Reading a charged helical surface: a nanobody against the S23 ribosomal protein

A binder aimed at the bacterial S23 ribosomal protein meets a surface built from helices, where small oily patches lie among lysines, glutamates and glutamines. Greasy side chains need those patches, while polar and charged ones must sit beside partners that suit them. The binder here is a nanobody, whose three variable loops (CDR1, CDR2 and CDR3) and a few framework residues face the target. The target chain shown may be one domain of the full protein.

Target sequence: MRKFKELQIWQLGIEITKAIYKIAEKLPKEERFGIRSQMTRAAVSIPTNIAEGSSRQSDVDFRRFLEIALGSLYELETQLIVLKELSIIDNKELDPIFEIIEQESKMINRFMSKVKTFSNSPTPKPQHLTPKTQPK

Starting nanobody sequence: QVQLQESGGGLVQPGGSLRLSCAASGSISSLSVLGWYRQAPGKQREPVAISVFGSNTNYAEPVKGRFTISRDNAQNKVYLQMNSLKPEDTAVYYCWLYTSELIELSWGQGTQVTVSS

Predicted structure:
């Protein structure tokens, strides 16, 4: 089953990853074991966690992986801000990536809201740690 | 390089409607991120409407329910339908495109929208 490849949050995560690898190629050699490695790892984590979450049977697990993907997205955004503040890469090259990171964040949050809405259906659920008072 | 040209701006009364058009010189694939930004006098350029892969759209809060982004990939055009226009919508409107292959935003020249009585 290849349903995760149809998710636009996954597809944009792949686009972000491609852009980050191009940025990483421009980094000085001395950054190879530092921010370059961290950036590419964070970027790959975004679509990877979306795909893994999509394989889970429960919506709670899916949302948990989407939250992890958001965490990786914000880690990546922070690393790009560091490159900007240190003037290691021209702002003109980073601005497009900041825009698509903003869009990915919005899309993942919107998708999680849809998953949460389905989970708020009146069907009884197993209780592990209980918030009992979710509004519909 | 994709070149963008906006059109359809003008002067309109509050409550009126305008349809902006953006023509692209190259193919707009279903995988592109496209959108509209605007810049009011003395303010920074801000996002208005973003379409990801032709179907996932995000609107700035002030325009939700009033503006609709759409695209025609066969004609390589992007549209912004603006209804219930307010004086606060007065700005130069820019079309833009992002692809990871370019790692840059492509901008048009802009089209002026003025909402006043």
């Amino acid at each position: 089953m290849r349903k995760f490849k149809e998710l636009q949050i996954w597809q944009l995560g792949i686009e972000i990853t491609k852009a980050i690898y191009k940025i990483a190629e421009k980094l000085p050699k001395e950054e190879r074991f530092g921010i370059r490695s961290q950036m590419t790892r964070a970027a790959v984590s975004i679509p990877t966690n979306i795909a893994e979450g999509s394989s889970r049977q429960s919506d709670v697990d899916f949302r948990r992986f989407l939250e992890i993907a958001l965490g990786s997205l914000y880690e990546l955004e922070t690393q790009l801000i560091v490159l900007k503040e240190l003037s290691i890469i021209d702002n003109k090259e980073l601005d497009p990536i900041f825009e698509i990171i903003e869009q990915e964040s919005k899309m993942i949050n919107r998708f999680m809201s849809k998953v949460k809405t389905f989970s708020n259906s009146p069907t009884p659920k197993p209780q592990h740690l209980t918030p009992k008072t979710q509004p519909k | 390089q994709v070149q963008l040209q906006e059109s359809g701006g003008g002067l309109v009364q509050p409550g009126g409607s305008l349809r902006l058009s953006c023509a692209a010189s190259g193919s707009i694939s279903s995988l592109s991120v496209l959108g509209w930004y605007r810049q009011a006098p003395g303010k920074q350029r801000e996002p208005v409407a973003i379409s990801v892969f032709g179907s996932n759209t995000n609107y700035a809060e002030p325009v939700k329910g009033r503006f609709t982004i759409s695209r025609d990939n066969a004609q390589n055009k992007v549209y912004l339908q603006m209804n219930s226009l307010k004086p606060e919508d007065t700005a130069v409107y820019y079309c833009w495109l992002y692809t990871s292959e370019l790692i840059e935003l492509s901008w048009g020249q802009g089209t002026q929208v003025t909402v006043s009585s």

Residues are numbered sequentially along each chain as shown. The structures are models, and each verdict on binding comes from a score calculated on the predicted interface, not from an experiment.

In the starting model, the binder's CDR2 covered the target's Q8, Q11, L12, Q103 and M107. Its CDR3 reached E15, K22, P96 and I100, and framework Y37 hydrogen-bonded to E99. Each round below changed the parent sequence, meaning the best design so far.

Round 1 tested N58E/S100D, a CDR2 and a CDR3 substitution together. The result was a predicted loss, and the parent sequence stayed as it was. N58 had hydrogen-bonded to the target's Q103, and S100 had rested against the target's E15. The model placed neither new side chain with confidence. An aspartate near E15 would bring two negative charges together, which may have contributed, but the pair cannot be separated.

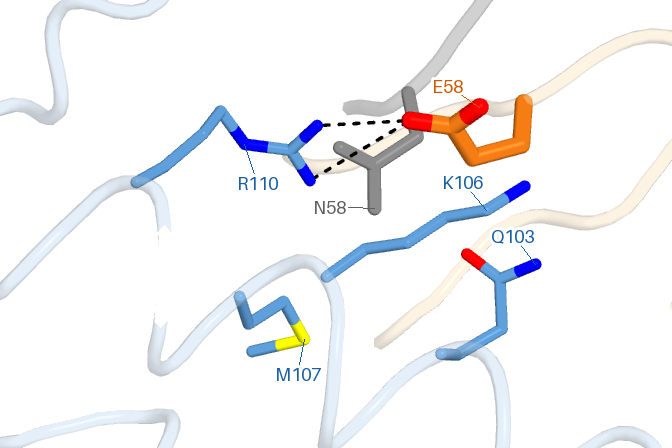
Close-up of N58E, with the old side chain in gray, the new one in orange and the target's Q103, K106, M107 and R110 in blue. The close-ups each come from a single predicted structure, whose polar contacts are dashed; the text follows the consensus of the predictions, so the two can differ.

Round 2 tested V33P in CDR1. It brought a large predicted gain, and P33 entered the parent sequence. V33 had made only slight contact with the target's L12, whereas P33 lay against I100, a nonpolar match. Elsewhere, the binder's Y37 gained a hydrogen bond to the backbone of D95, while I50, V52 and N58 gave up contacts with Q103 or M107. This exchange does not fully account for so large a gain.

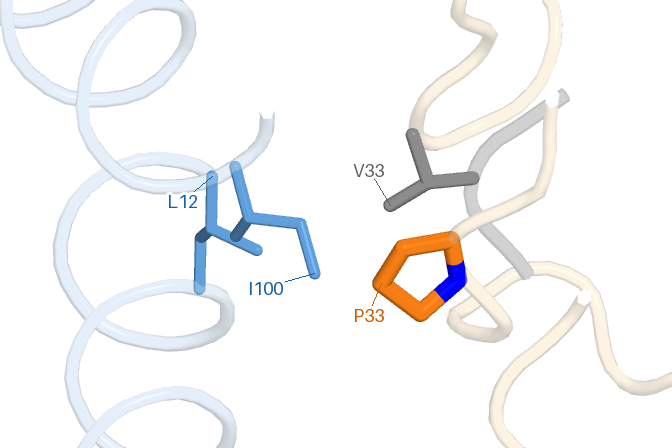
Close-up of V33P, with the target's L12 and I100.

Round 3 tested Y98F in CDR3, which removes only a hydroxyl group. The outcome was a large predicted loss, so Y98 stayed. The tyrosine had touched the target's A19, I97 and I100; the phenylalanine kept all three and added E15. Other binder residues lost ground: I103 left K18, L105 left E93, and W107 lost its hydrogen bond to the backbone of K92. The missing polar group may matter in these partly charged surroundings, though the model had shown no hydrogen bond from Y98.

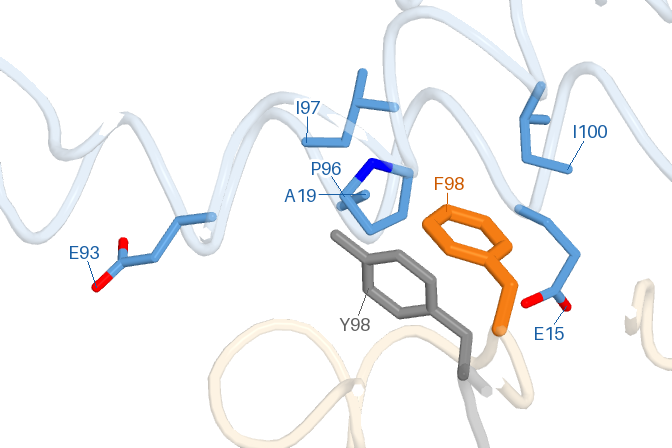
Close-up of Y98F, with the target's E15, A19, E93, P96, I97 and I100.

Round 4 tested Y98D at the same position. This too was a large predicted loss, and the parent sequence was unchanged. The aspartate had no reliable placement in the model. It is small and negatively charged, so it probably could not replace the aromatic ring's contacts with the target's A19, I97 and I100.

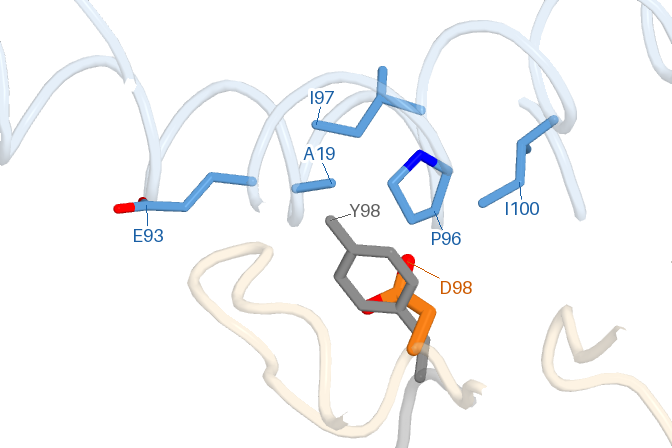
Close-up of Y98D, laid onto the earlier design's pose, with the target's A19, E93, P96, I97 and I100.

Round 5 tested S55D/I103Q, one substitution in CDR2 and one in CDR3. Together they gave a predicted gain, and both were carried forward. Position 55 touched the target's Q8 only lightly before and after. At position 103, glutamine kept the isoleucine's contacts with K18 and K22. A polar side chain plausibly suits two lysines better than an oily one, but no variant separated the two substitutions, so the credit remains shared.

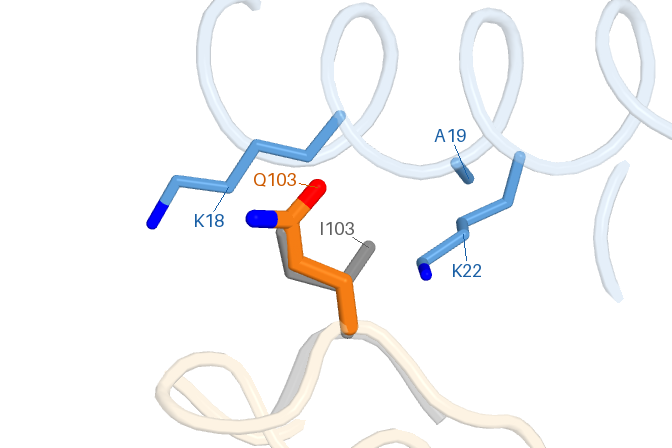
Close-up of I103Q, with the target's K18, A19 and K22.

Round 6 tested T99S in CDR3. It produced a predicted gain, and S99 joined the parent sequence. Neither the threonine nor the serine had a steady contact with the target. The visible changes were next door: the binder's S100 gained side-chain hydrogen bonds to E15 and K18 and a backbone hydrogen bond to K18, while Y98 lost its contact with I100. Any benefit from S99 would therefore be indirect, and the contacts do not establish its cause.

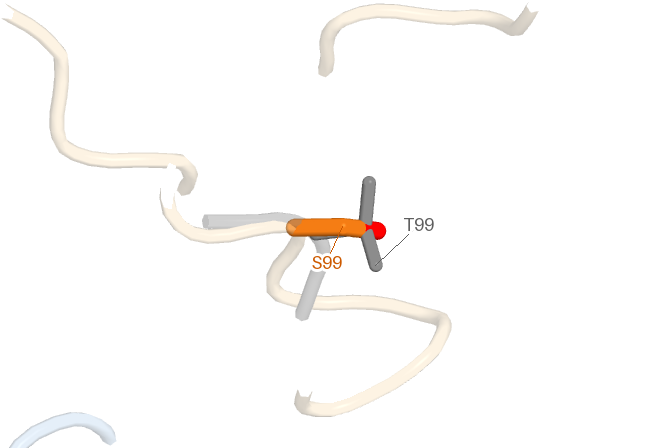
Close-up of T99S, where no target residue is close enough to be drawn.

Round 7 tested F53L in CDR2. There was no clear predicted change, and F53 was retained. The phenylalanine had covered the target's Q8, Q11, L12 and M107; the smaller leucine held on to Q8 and Q11 only. The binder's L31 also lost Q11, while its Q103 gained a hydrogen bond to the backbone of K18. Both side chains are nonpolar, which may be why the exchange was tolerated.

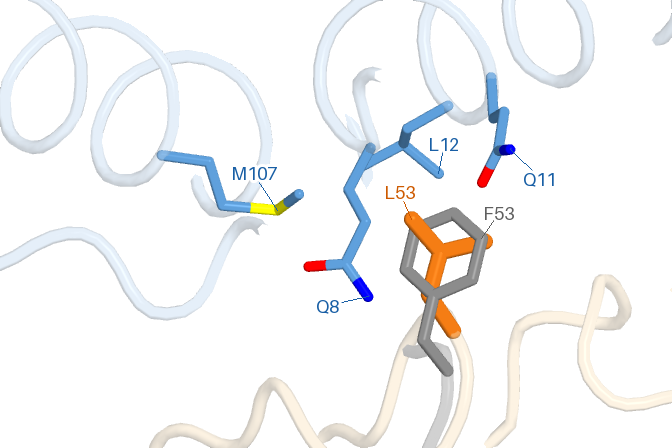
Close-up of F53L, with the target's Q8, Q11, L12 and M107.

Round 8 tested L31F in CDR1. The prediction was essentially level, so L31 remained. Leucine had touched the target's Q11, and the larger phenylalanine touched both Q11 and E15. Its extra reach was toward a charged residue, where an oily ring probably has little to gain.

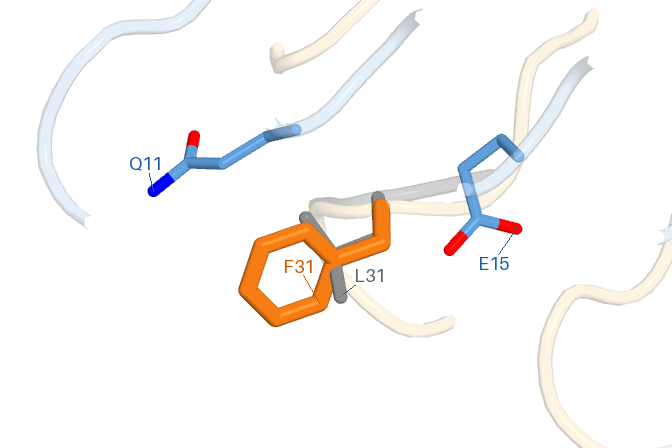
Close-up of L31F, with the target's Q11 and E15.

Round 9 tested Y98W, returning to the central CDR3 position. It gave a predicted gain, and W98 became part of the parent sequence. Y98 had by then been resting on the target's A19 alone. W98 kept A19, added K18 and formed a hydrogen bond to E15. A large aromatic side chain that also carries a polar group appears to suit this mixed spot, in keeping with the losses seen for phenylalanine and aspartate.

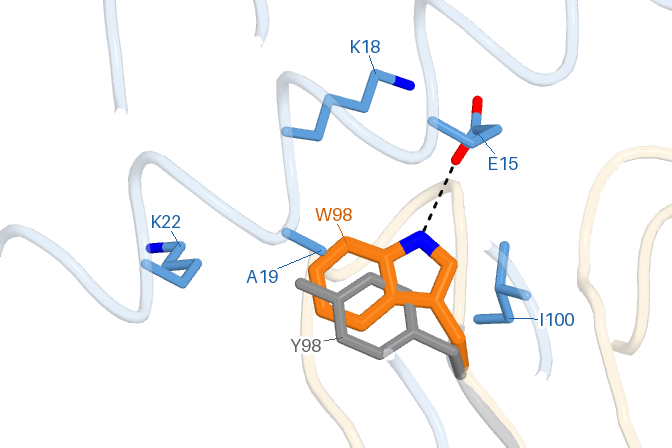
Close-up of Y98W, with the target's E15, K18, A19, K22 and I100.

Round 10 tested S100A/L105E, both in CDR3. The pair suffered a large predicted loss and was not kept. S100 had hydrogen-bonded to the target's E15 and K18, and L105 had covered E93 and P96. The model could not position either replacement reliably. Glutamate at 105 would put a negative charge near E93, a likely source of repulsion, but this round alone could not assign the blame.

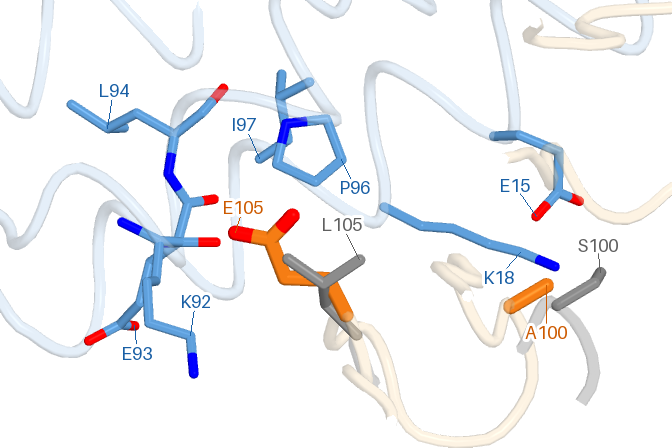
Close-up of S100A/L105E, laid onto the earlier design's pose, with the target's E15, K18, K92, E93, L94, P96 and I97.

Round 11 tested N56Y in CDR2. The predicted result was about the same, and N56 stayed. Asparagine had touched the target's M107; tyrosine kept that contact and added both a contact and a hydrogen bond with Q8. Meanwhile the binder's I50 lost its contact with the target's Q103, which may have offset part of the benefit.

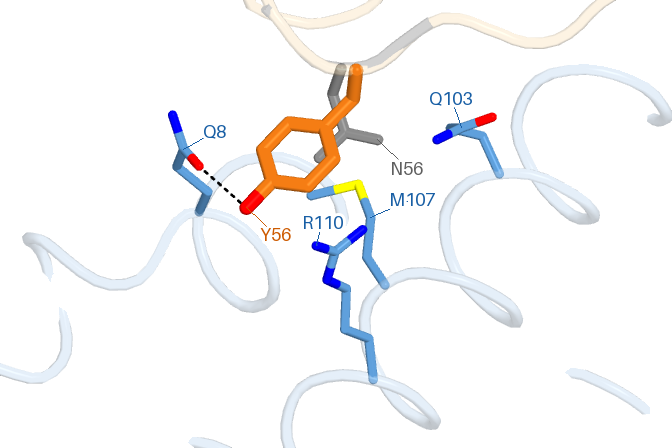
Close-up of N56Y, with the target's Q8, Q103, M107 and R110.

Round 12 tested P33L in CDR1. No clear predicted difference followed, and P33 was kept. Leucine held the proline's contact with the target's I100 and added L12. Against that, the binder's L31 lost Q11, F53 lost M107, and S100 lost its backbone hydrogen bond to K18. Either nonpolar side chain seems acceptable beside I100.

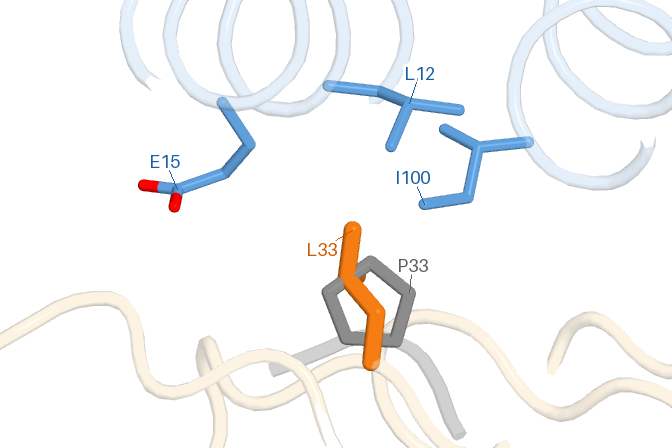
Close-up of P33L, with the target's L12, E15 and I100.

Round 13 tested I50F in CDR2. The design was predicted to perform much as before, and I50 remained. Both side chains met the target's E99, I100 and Q103. The binder's V52 lost Q103, and S100 lost its backbone hydrogen bond to K18. The added size of the ring brought no new target residue into contact.

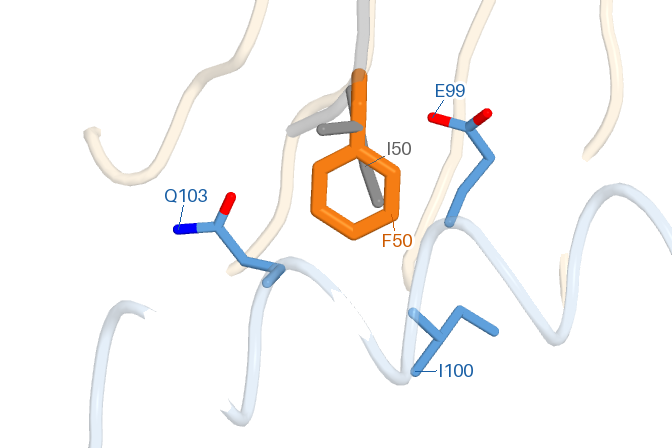
Close-up of I50F, with the target's E99, I100 and Q103.

Round 14 tested L31F again, now with W98 in the parent sequence. Once more the prediction hardly moved, and L31 was retained. Leucine and phenylalanine both touched the target's Q11, and the binder's S100 lost its backbone hydrogen bond to K18. A larger oily side chain beside a polar glutamine probably offers little advantage.

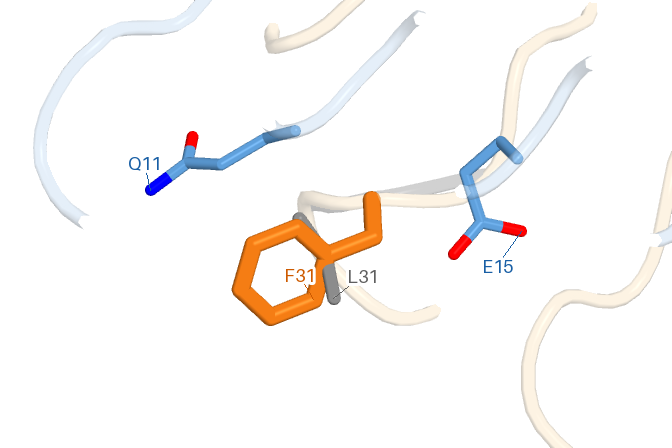
Close-up of L31F in the W98 background, with the target's Q11 and E15.

Round 15 tested Q103Y in the binder's CDR3. It left the prediction about level, and the binder kept Q103. Glutamine and tyrosine both lay against the target's K18 and K22. Each has a polar group and neither adds a positive charge, which may explain why both were accepted near the lysines.

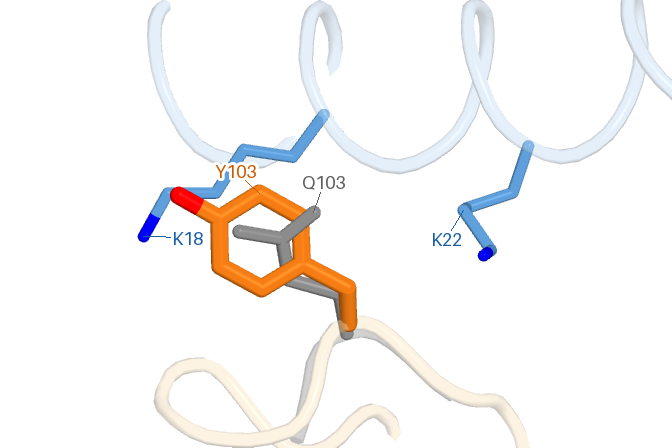
Close-up of Q103Y in the binder, with the target's K18 and K22.

Round 16 tested S100A by itself. There was no clear predicted change, and S100 stayed. Alanine lost the side-chain hydrogen bonds to the target's E15 and K18 but kept the backbone hydrogen bond to K18. Those side-chain bonds therefore seem to add little here. The result also clarifies S100A/L105E: since S100A alone was tolerated in the same parent sequence, the large loss depended on L105E, alone or in combination.

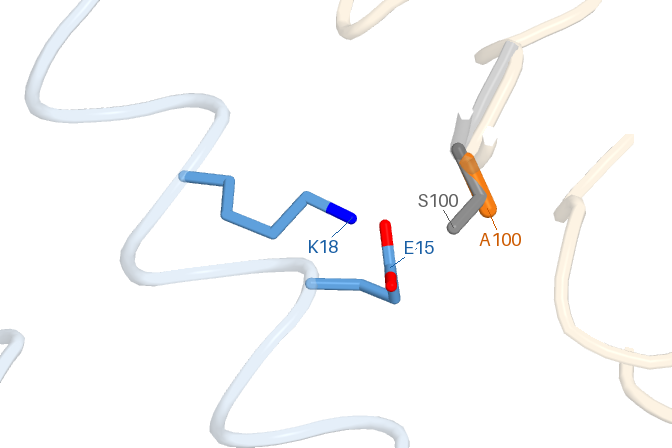
Close-up of S100A, with the target's E15 and K18.

The overall best was the parent sequence left by round 9, which carries V33P/S55D/Y98W/T99S/I103Q. It showed a large predicted gain over the starting nanobody.

Final nanobody sequence: QVQLQESGGGLVQPGGSLRLSCAASGSISSLSPLGWYRQAPGKQREPVAISVFGDNTNYAEPVKGRFTISRDNAQNKVYLQMNSLKPEDTAVYYCWLWSSELQELSWGQGTQVTVSS

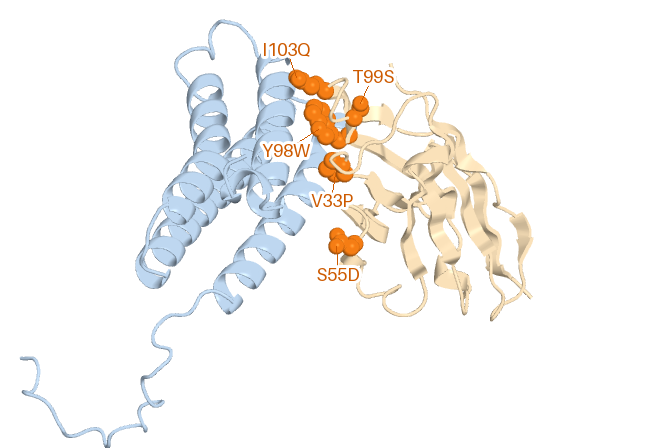
The whole final complex, with the target in pale blue, the binder in pale orange and the side chains that differ from the start as orange spheres.

For this target, the predictions favor a binder whose CDR3 carries a large aromatic side chain with a polar group at position 98. Tryptophan did best there, reaching the target's E15, K18 and A19; tyrosine was weaker, and phenylalanine and aspartate were much worse. Position 105 favors leucine against the target's E93 and P96, and a glutamate there is best avoided. Position 103, beside K18 and K22, accepts glutamine or tyrosine; whether either improves on isoleucine is unsettled, because I103Q was tested only alongside S55D.

In CDR1, position 33 favors proline or leucine against I100, while position 31 accepts leucine or phenylalanine. In CDR2, nonpolar side chains serve at 50 and 53, and position 56 accepts asparagine or tyrosine. At position 100, serine and alanine were predicted to be equivalent. Aspartate there and glutamate at 58 appeared only together, in a losing pair, so both call for caution, not a firm rule. Serine at 99 was favored for reasons the contacts do not reveal. Framework residues Y37, R45 and W107 also touch the target around K92, D95, P96 and E99, but they were never varied, so their importance remains untested.